How does a small protein hold a surface that is both highly charged and partly greasy? On this target, a DUF1918 domain-containing protein from an unclassified Amycolatopsis, the site includes a helix where arginines and acidic side chains surround phenylalanine and leucine, along with neighboring loops that offer exposed backbone. An 87-residue minibinder must balance charge pairing, hydrogen bonding and nonpolar packing across it.

Target sequence: MHAQPGDWLVVKGVRLDLPEQRGRIVATGKPDGSPPFTVRWLADDRVTTVFPGSDAVVLTETEIAEQDRKERSRFERLRALRRAKRGAHDART

Starting binder: QLPYYNLQDEDFVRRALRLLAQQNPNALKSPDFEDYGGLDDPNTAVLKTKAGQDVGITRDPKTDILLFKILDDKGIRTYAIRVKDLQ

Backbone model:
């Protein structure tokens, strides 16, 4: 597994109370991008050194941005549906 | 279904956000919210905090776990809390 600073480490949720975690890779163990990775985690801003296991993947900034764009669009769709249902209900009371 | 598991209950959602903030200080800029609602589904809710964060809440109907997805300028983050810790 290889990465560059600015890539993202995404660790799969392994329990219901330990959901998927995302961290920015700020350094690699070697210039060739080999682990261990120095990672700043989004959830708590902690910085740790990680040897990634089979439950982790490296994503580029572009790949993370695309996932985020899709999720933000999903939120906007859900909010629009809620507003439309509430408006229609009020008009018919 | 118990009131403590129903995401269509605004009081339940308010208590859940307070617990999230207590257990995860970096999650929320404000626990106060607006634009709250669900989609006729006791297991899903969406809202916006008064600080502008979008929040999605999902409940697994087979557990007492609430999953929160927080969208703001830091990115998208996910947290879990247990409903049994609401008191």
């Amino acid at each position: 597994m290889h990465a560059q600073p600015g890539d993202w480490l995404v660790v799969k949720g392994v329990r219901l109370d330990l959901p998927e975690q995302r961290g920015r890779i700020v350094a690699t163990g070697k210039p060739d991008g080999s682990p261990p990775f120095t990672v700043r985690w989004l959830a708590d801003d902690r910085v740790t050194t990680v040897f990634p296991g089979s439950d982790a993947v490296v994503l580029t900034e572009t790949e993370i941005a695309e996932q985020d764009r899709k999720e933000r669009s999903r939120f906007e769709r859900l909010r629009a549906l809620r507003r439309a249902k509430r408006g229609a209900h009020d008009a018919r009371t | 279904q118990l009131p403590y598991y129903n995401l269509q209950d605004e009081d339940f959602v308010r208590r859940a956000l307070r617990l999230l903030a207590q257990q995860n200080p970096n999650a929320l800029k404000s626990p106060d919210f607006e634009d709250y609602g669900g989609l006729d589904d006791p297991n899903t809710a969406v809202l916006k905090t008064k600080a502008g964060q979008d929040v999605g809440i999902t409940r697994d109907p087979k557990t007492d776990i609430l999953l929160f997805k927080i969208l703001d300028d830091k990115g998208i983050r996910t947290y879990a809390i247990r409903v049994k810790d609401l008191q």

All structures and changes in binding described here are computed predictions, not measurements. Each trial is compared with the reference, the best design so far, which at first is the starting binder. Replacements are always in the binder.

## Trial 1: Four strand positions

Binder Ile65 rests on target Leu16, Leu71 on target Arg72 and Phe75, and Ile76 on target Asp68 and Glu71. Binder Arg82 pairs with target Asp17. Does Ile65Ser/Leu71Ala/Ile76Phe/Arg82Gln gain or lose affinity?

It loses predicted affinity. Phe76 extends its packing to target Arg72 and Phe75, but the other new residues only graze the target. One larger ring probably cannot repay the lost packing and salt bridge.

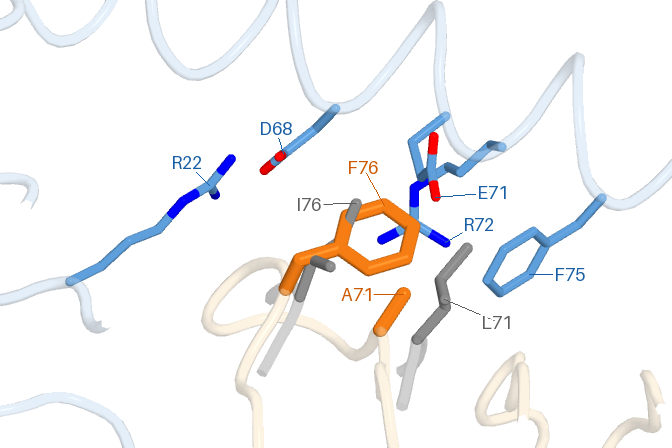
Binder Ile76Phe and Leu71Ala near target Glu71, Arg72 and Phe75, with old side chains gray, new ones orange and target residues blue. The close-ups each come from a single predicted structure, whose polar contacts are dashed; a bond that most other predictions lack is treated as absent in the text.

## Trial 2: A loop acid and a strand tyrosine

Binder Asp35, in a loop, forms salt bridges with target Arg79, Arg82 and Arg83. Binder Tyr79, on strand 4, packs against target Ala43 and hydrogen-bonds to its backbone. Would Asp35Thr/Tyr79Val be preferred over the reference?

No, the reference is predicted to bind far better. Thr35 has no lasting contact, and Val79 merely brushes target Pro19. Losing charge pairing at the helix, the hold on the loop, or both could explain this.

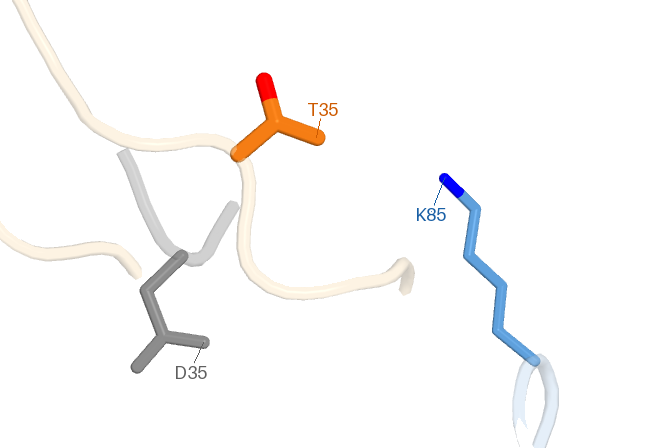
Binder Asp35Thr and target Lys85, with the old binder laid onto the new pose.

## Trial 3: Four charged residues

Besides Asp35 at the target arginines, the binder has Lys48 against target Arg79, Asp60 grazing target Leu16, and Arg77 on target Leu42. Is Asp35Ser/Lys48Asn/Asp60Met/Arg77Tyr a stronger or weaker binder?

Much weaker, by prediction, with no reliable placement on the target. Removing Lys48 should ease like-charge repulsion, but losing the Asp35 salt bridges may outweigh that.

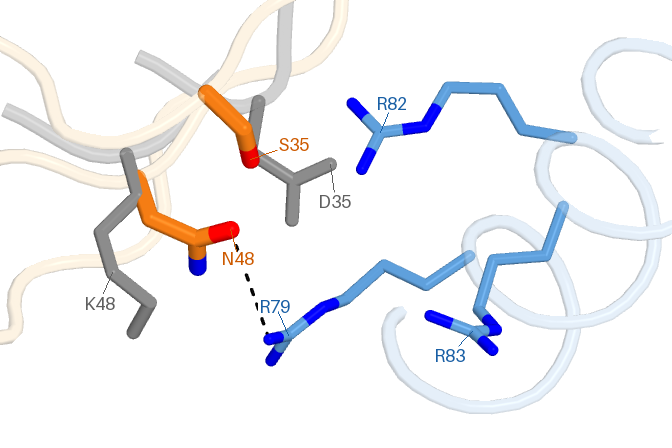
Binder Asp35Ser and Lys48Asn beside target Arg79, Arg82 and Arg83.

## Trial 4: Nonpolar for charged

Binder Asp54, on strand 2, touches target Phe75 and pairs with target Arg79, but lies near the like-charged target Glu76. Binder Arg82 pairs with target Asp17. Tighter or looser binding after Asp54Leu/Arg82Ile?

Neither, really, in the model. Leu54 packs on target Phe75 and Arg79, while Ile82 makes no lasting contact. Either these salt bridges are worth little, or nonpolar packing and relief from repulsion offset their loss.

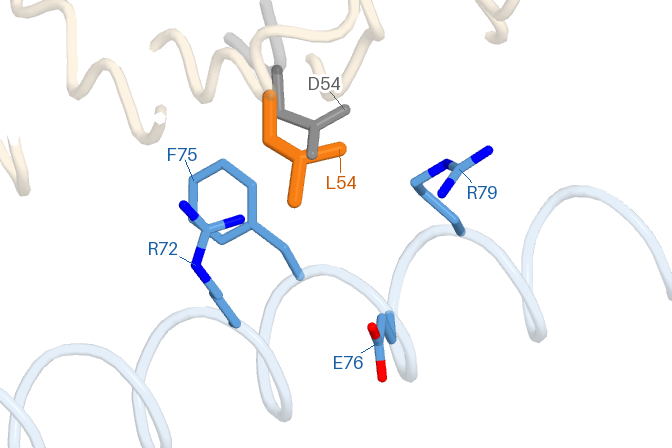
Binder Asp54Leu among target Arg72, Phe75, Glu76 and Arg79.

## Trial 5: Facing the helix

Binder Val46, on strand 1, packs on target Leu78. On strand 3, binder Lys69 pairs with target Glu71, and both it and Leu71 touch target Phe75. Is Val46Phe/Lys69Pro/Leu71Ala an upgrade?

No, a large predicted downgrade. Phe46 reaches target Phe75, Leu78 and Arg82, and Ala71 still packs, but Pro69 loses the salt bridge. Proline also lacks the backbone NH used in strand pairing, so the sheet may suffer.

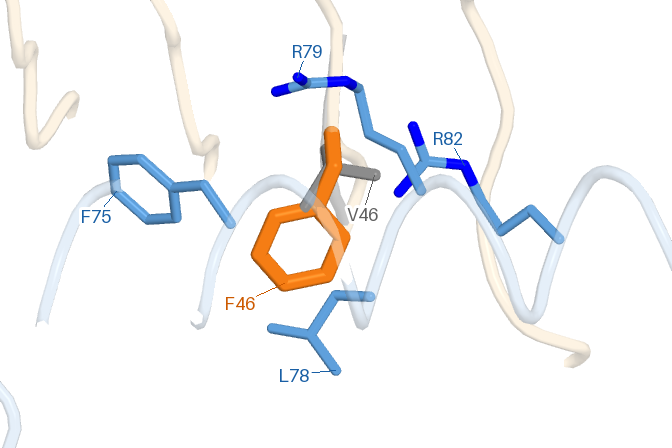
Binder Val46Phe beside target Phe75, Leu78, Arg79 and Arg82.

## Trial 6: Two small residues

Binder Val55, on strand 2, grazes target Phe75, and binder Ala80 packs on target Asp17 and Pro19. Does Val55Pro/Ala80Leu gain or lose affinity?

It loses a great deal of predicted affinity, and its placement is uncertain. Proline may distort the strand, or leucine may crowd the target loop; the trial cannot separate them.

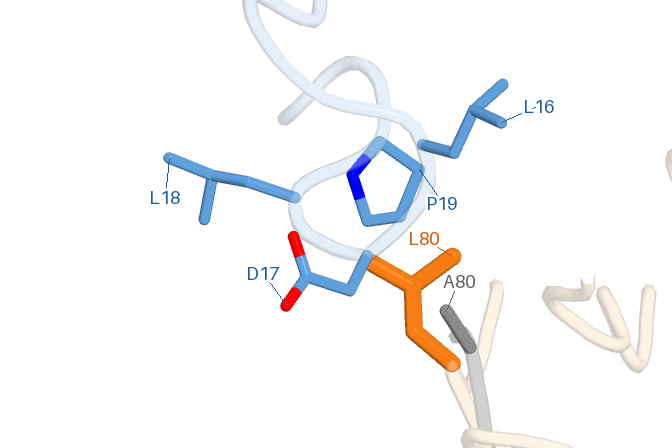
Binder Ala80Leu near target Leu16, Asp17 and Pro19, with the variant laid onto the earlier design's pose.

## Trial 7: Positions 35, 76 and 79

Binder Asp35 meets the target arginines, Ile76 lies on target Asp68 and Glu71, and Tyr79 holds target Ala43. Would Asp35Trp/Ile76Lys/Tyr79Ile engage the target better than the reference?

No, the prediction strongly favors the reference, and the variant has no dependable pose. Lysine could in principle suit the nearby acids, but the Asp35 and Tyr79 interactions are probably too much to give up, as in trial 2.

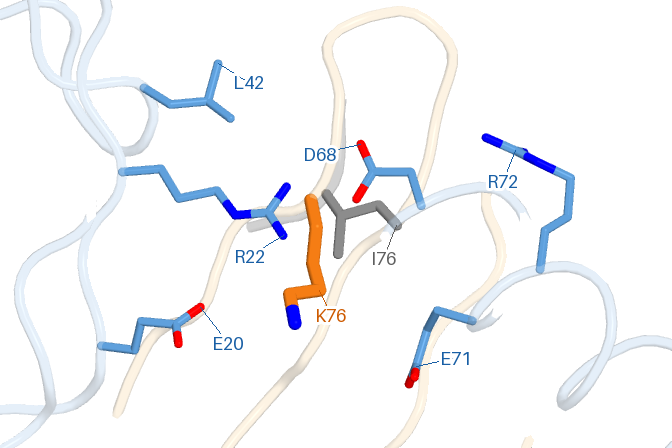
Binder Ile76Lys near target Arg22, Asp68, Glu71 and Arg72.

## Trial 8: Polar replacements

Binder Thr63 packs on target Leu16 and Ala80 on target Asp17 and Pro19, while Asp35 and Tyr79 hold the arginines and Ala43 of the target. Is Asp35Ser/Thr63Ser/Tyr79Arg/Ala80Asn stronger or weaker?

Far weaker, as modelled, and no trustworthy complex emerges. Serine lacks aspartate's charge and arginine lacks tyrosine's ring, so the same losses may be responsible, though the other replacements could contribute.

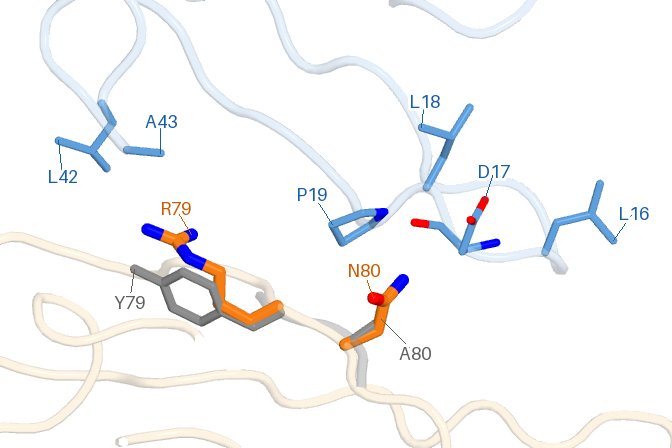
Binder Ala80Asn and Tyr79Arg near target Asp17, Pro19, Leu42 and Ala43.

## Trial 9: Basic residues and a leucine

Binder Lys48 lies against target Arg79, and Leu67 grazes target Leu16 and Pro19. Binder Lys69 and Arg82 pair with target Glu71 and Asp17, respectively. Tighter or looser after Lys48Arg/Leu67Ile/Lys69Ile/Arg82Glu?

Much looser, the prediction says. Ile67 packs on target Pro19, but both salt bridges vanish, and Arg48 keeps the repulsion without the packing. Binder Ile65 and Ala80 also lose contacts with the target loop, perhaps because Glu82 is repelled by target Asp17.

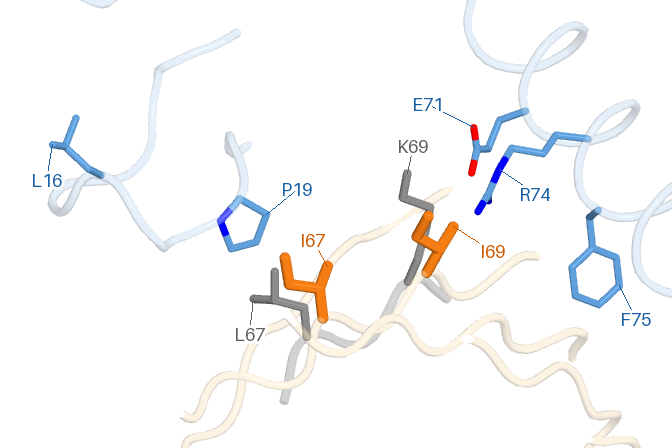
Binder Lys69Ile and Leu67Ile with target Pro19, Glu71, Arg74 and Phe75.

## Trial 10: Glycine and glutamine

Binder Asp35 pairs with the target arginines, and binder Leu71 packs on target Arg72 and Phe75. Is Asp35Gly/Leu71Gln an upgrade?

No, a steep computed downgrade, without a credible pose. Glycine removes the charge and loosens the loop, while glutamine puts a polar group where leucine met an aromatic ring. Either could weaken the hold on the helix.

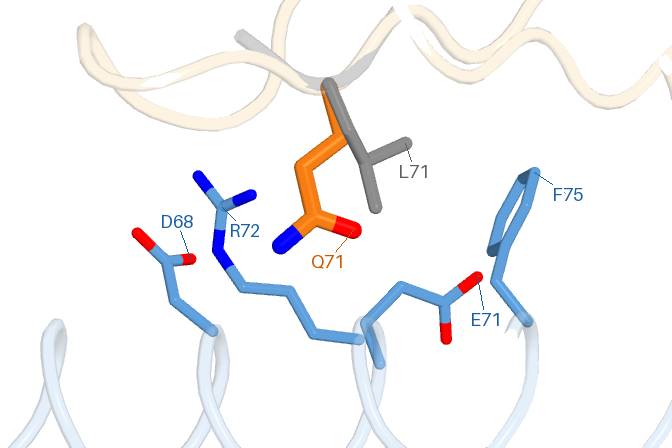
Binder Leu71Gln near target Glu71, Arg72 and Phe75, with the variant laid onto the earlier design's pose.

## Trial 11: Three packing residues

Binder Leu39, in a loop, covers target Leu78, Leu81 and Arg82. Binder Leu71 sits on target Arg72 and Phe75, and Tyr79 on target Ala43. Does Leu39Pro/Leu71Tyr/Tyr79Glu gain or lose affinity?

Predicted affinity falls sharply, and the binder shifts. Tyr71 adds contacts with target Asp68 and Glu71, but Pro39 keeps only target Leu78, and Glu79 has no lasting partner. Broader packing in one place apparently fails to cover losses elsewhere.

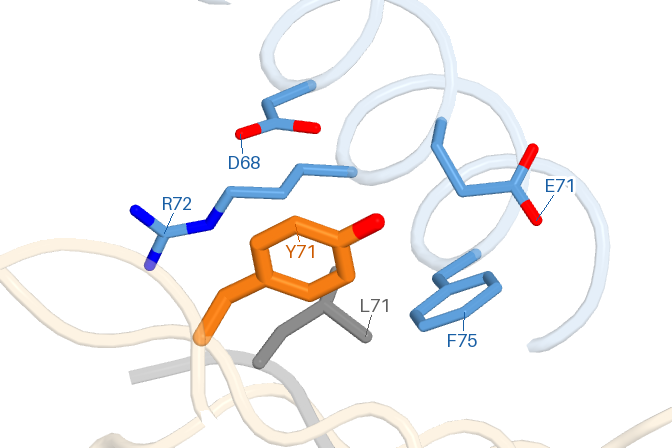
Binder Leu71Tyr against target Asp68, Glu71, Arg72 and Phe75.

## Trial 12: Strand 2

Binder Asp54 sits by target Phe75, Glu76 and Arg79, and binder Gly56 grazes that phenylalanine. Would Asp54Tyr/Gly56Ala be preferred over the reference?

No; neither is predicted to bind better. Tyr54 packs along target Arg72, Phe75, Glu76 and Arg79 and hydrogen-bonds to Glu76, while Ala56 packs on target Phe75. These gains may only balance the lost salt bridge.

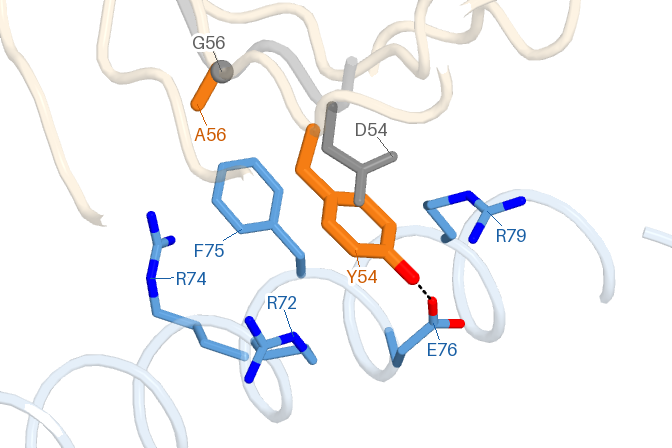
Binder Asp54Tyr and Gly56Ala beside target Arg72, Phe75, Glu76 and Arg79.

## Trial 13: Strands 2 and 4

Binder Asp54 again starts between target Glu76 and Arg79, and binder Thr78 packs on target Pro19. Is Asp54Tyr/Thr78Gln stronger or weaker?

Stronger, by prediction, and it becomes the reference. Tyr54 packs on target Arg72, Phe75 and Glu76, hydrogen-bonding to the acid that aspartate would repel. Gln78 keeps target Pro19 and adds a backbone hydrogen bond to target Gln21. Since Tyr54 brought no net gain in trial 12, the difference may lie in Gln78, in keeping Gly56, or in the combination.

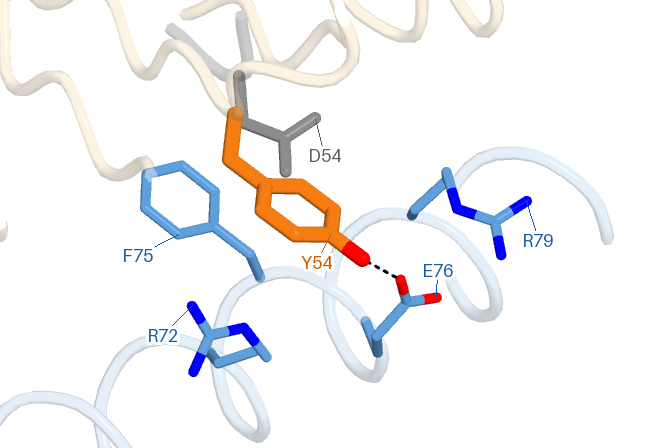
Binder Asp54Tyr against target Arg72, Phe75, Glu76 and Arg79.

## Trial 14: Neighbors on strand 4

Binder Gln78 engages target Pro19 and Gln21, and binder Tyr79 holds target Ala43. Tighter or looser after Gln78Asn/Tyr79Leu?

Far looser, as computed. Asn78 preserves the glutamine's contacts and adds a hydrogen bond to the backbone of target Glu20, whereas Leu79 only skims target Pro19 and Ala43. That points to the loss of tyrosine, whose reach and hydroxyl leucine cannot supply.

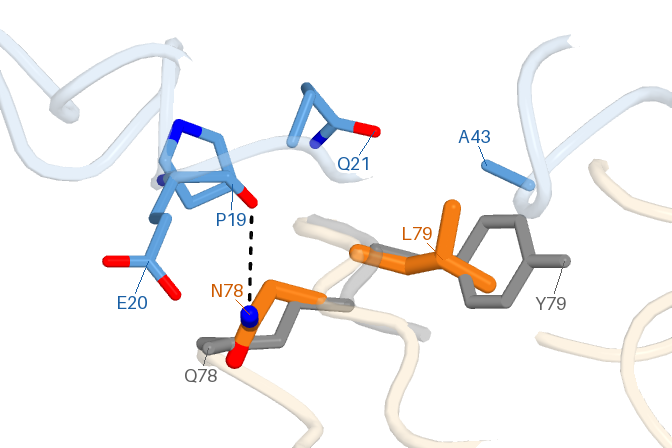
Binder Gln78Asn and Tyr79Leu near target Pro19, Glu20, Gln21 and Ala43.

## Trial 15: A glycine and two isoleucines

Binder Gly38, in a loop, grazes target Arg82. Binder Ile76 now packs on target Arg22, Asp68 and Glu71, and Ile81 has no lasting contact. Is Gly38Pro/Ile76Leu/Ile81Val an upgrade?

Yes, a predicted upgrade, and all three replacements carry forward. Leu76 keeps target Arg22 and Glu71, Pro38 still only grazes, and Val81 stays clear. The contacts do not explain the gain, though proline may stiffen the loop, where binder Leu39 packs on target Arg82.

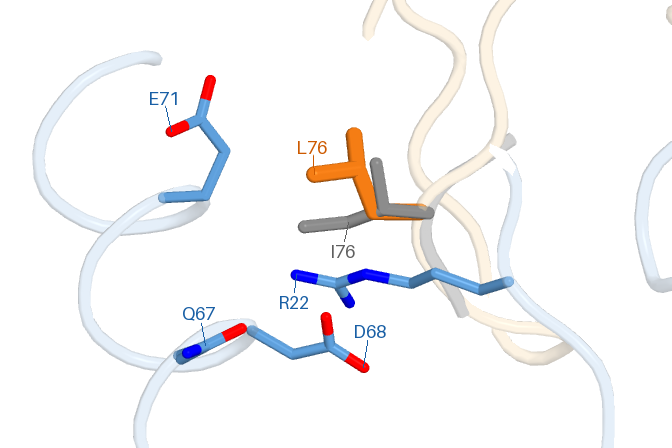
Binder Ile76Leu near target Arg22, Gln67, Asp68 and Glu71.

## Trial 16: Loops and strand 4

Binder Asn26 grazes target Ala43, Asp44 and Asp45, and Asp35 pairs with the target arginines. Binder Leu76 touches target Arg22 and Glu71, and Gln78 target Pro19 and Gln21. Does Asn26Asp/Asp35Ala/Leu76Ile/Gln78Tyr gain or lose affinity?

It loses heavily in the prediction and finds no settled pose. The variant removes an acid facing arginines and adds one near target aspartates, both plausibly unfavorable.

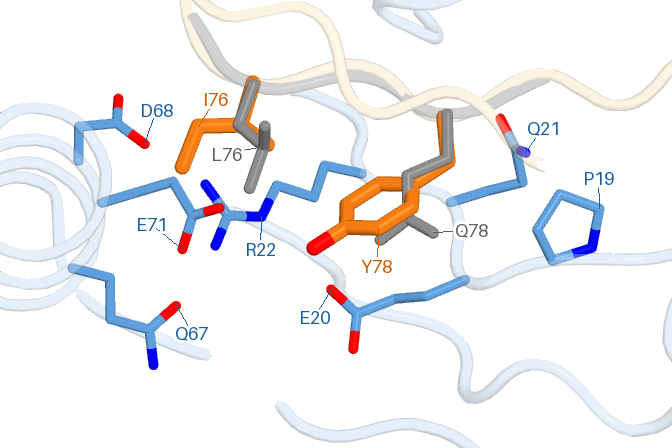
Binder Gln78Tyr and Leu76Ile near target Pro19, Gln21, Arg22 and Glu71, with the variant laid onto the earlier design's pose.

## Trial 17: The interface rim

Binder Tyr36, Gly37 and Leu47 graze target Arg82, and binder Lys74 grazes target Leu42. Would Tyr36Phe/Gly37Ala/Leu47Met/Lys74Arg be preferred over the reference?

Yes, it is predicted to bind better and becomes the reference. Ala37 packs on target Arg82, while Phe36 has no lasting contact and Met47 and Arg74 remain marginal. Binder Leu39 gains target Leu81, and Val46 gains target Arg82. A snugger fit along this part of the helix is a plausible cause, though no replacement is isolated.

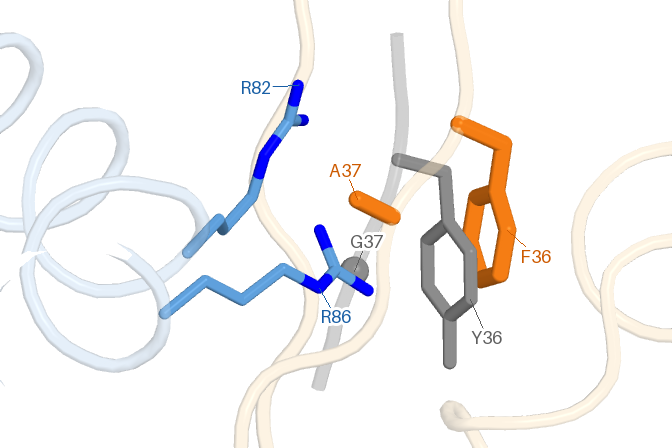
Binder Gly37Ala and Tyr36Phe near target Arg82 and Arg86.

## Trial 18: Across the binding face

Binder Lys48 lies on target Arg79, Asp60 grazes target Leu16, and Arg82 pairs with target Asp17. Binder Leu71 spans target Asp68, Glu71, Arg72 and Phe75. Is Lys48Tyr/Asp60Glu/Leu71Ile/Arg82Asn stronger or weaker?

Much weaker, as modelled. Tyr48 packs on target Arg79 without repulsion and Glu60 reaches target Leu16, but Ile71 loses target Asp68 and Asn82 has no partner. Binder Asp35 also loses its salt bridge to target Arg82. Given trial 4, losing binder Arg82 may not be the whole explanation.

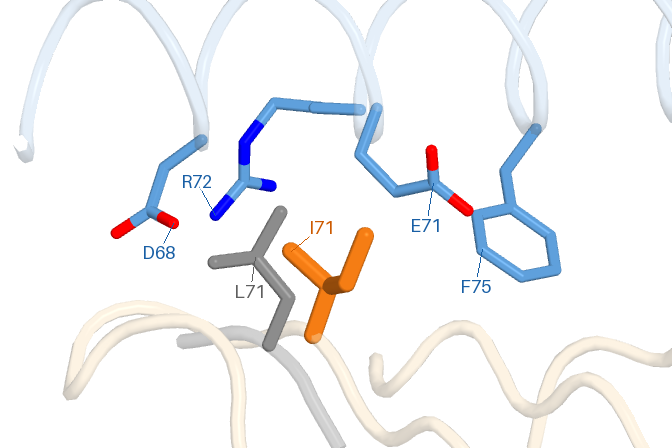
Binder Leu71Ile against target Asp68, Glu71, Arg72 and Phe75.

## What the target wants

The best design is the trial 17 variant, which also carries the replacements from trials 13 and 15. It is predicted to bind far better than the starting binder, with a confidently modelled interface.

Final binder: QLPYYNLQDEDFVRRALRLLAQQNPNALKSPDFEDFAPLDDPNTAVMKTKAGQYVGITRDPKTDILLFKILDDRGLRQYAVRVKDLQ

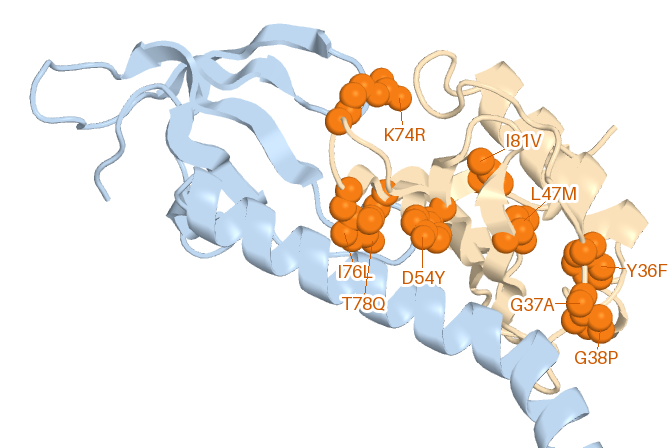
The final complex, with the target pale blue, the binder pale orange and side chains that differ from the start as orange spheres.

The predictions favor aspartate at binder position 35, facing the target arginines, and tyrosine at binder position 79, holding target Ala43. Every variant replacing either fares far worse, although none changes these positions alone. They also favor keeping binder Leu71 on target Arg72 and Phe75, and binder Lys69 paired with target Glu71.

Along the helix, the favored designs lay nonpolar binder residues (Ala37, Leu39 and Val46) against target Leu78, Leu81 and Arg82, with binder Tyr54 packing near target Phe75 and hydrogen-bonding to target Glu76. Beside target Asp17 and Pro19, they use binder Gln78 and a small Ala80. Binder Arg82 pairs with target Asp17, though that bridge can be traded away in at least one combination.

The predictions discourage proline in the binder's strands, although it is accommodated at loop position 38, and added acids near the target's aspartates. Above all, they disfavor gaining new contacts at the expense of binder Asp35 or Tyr79.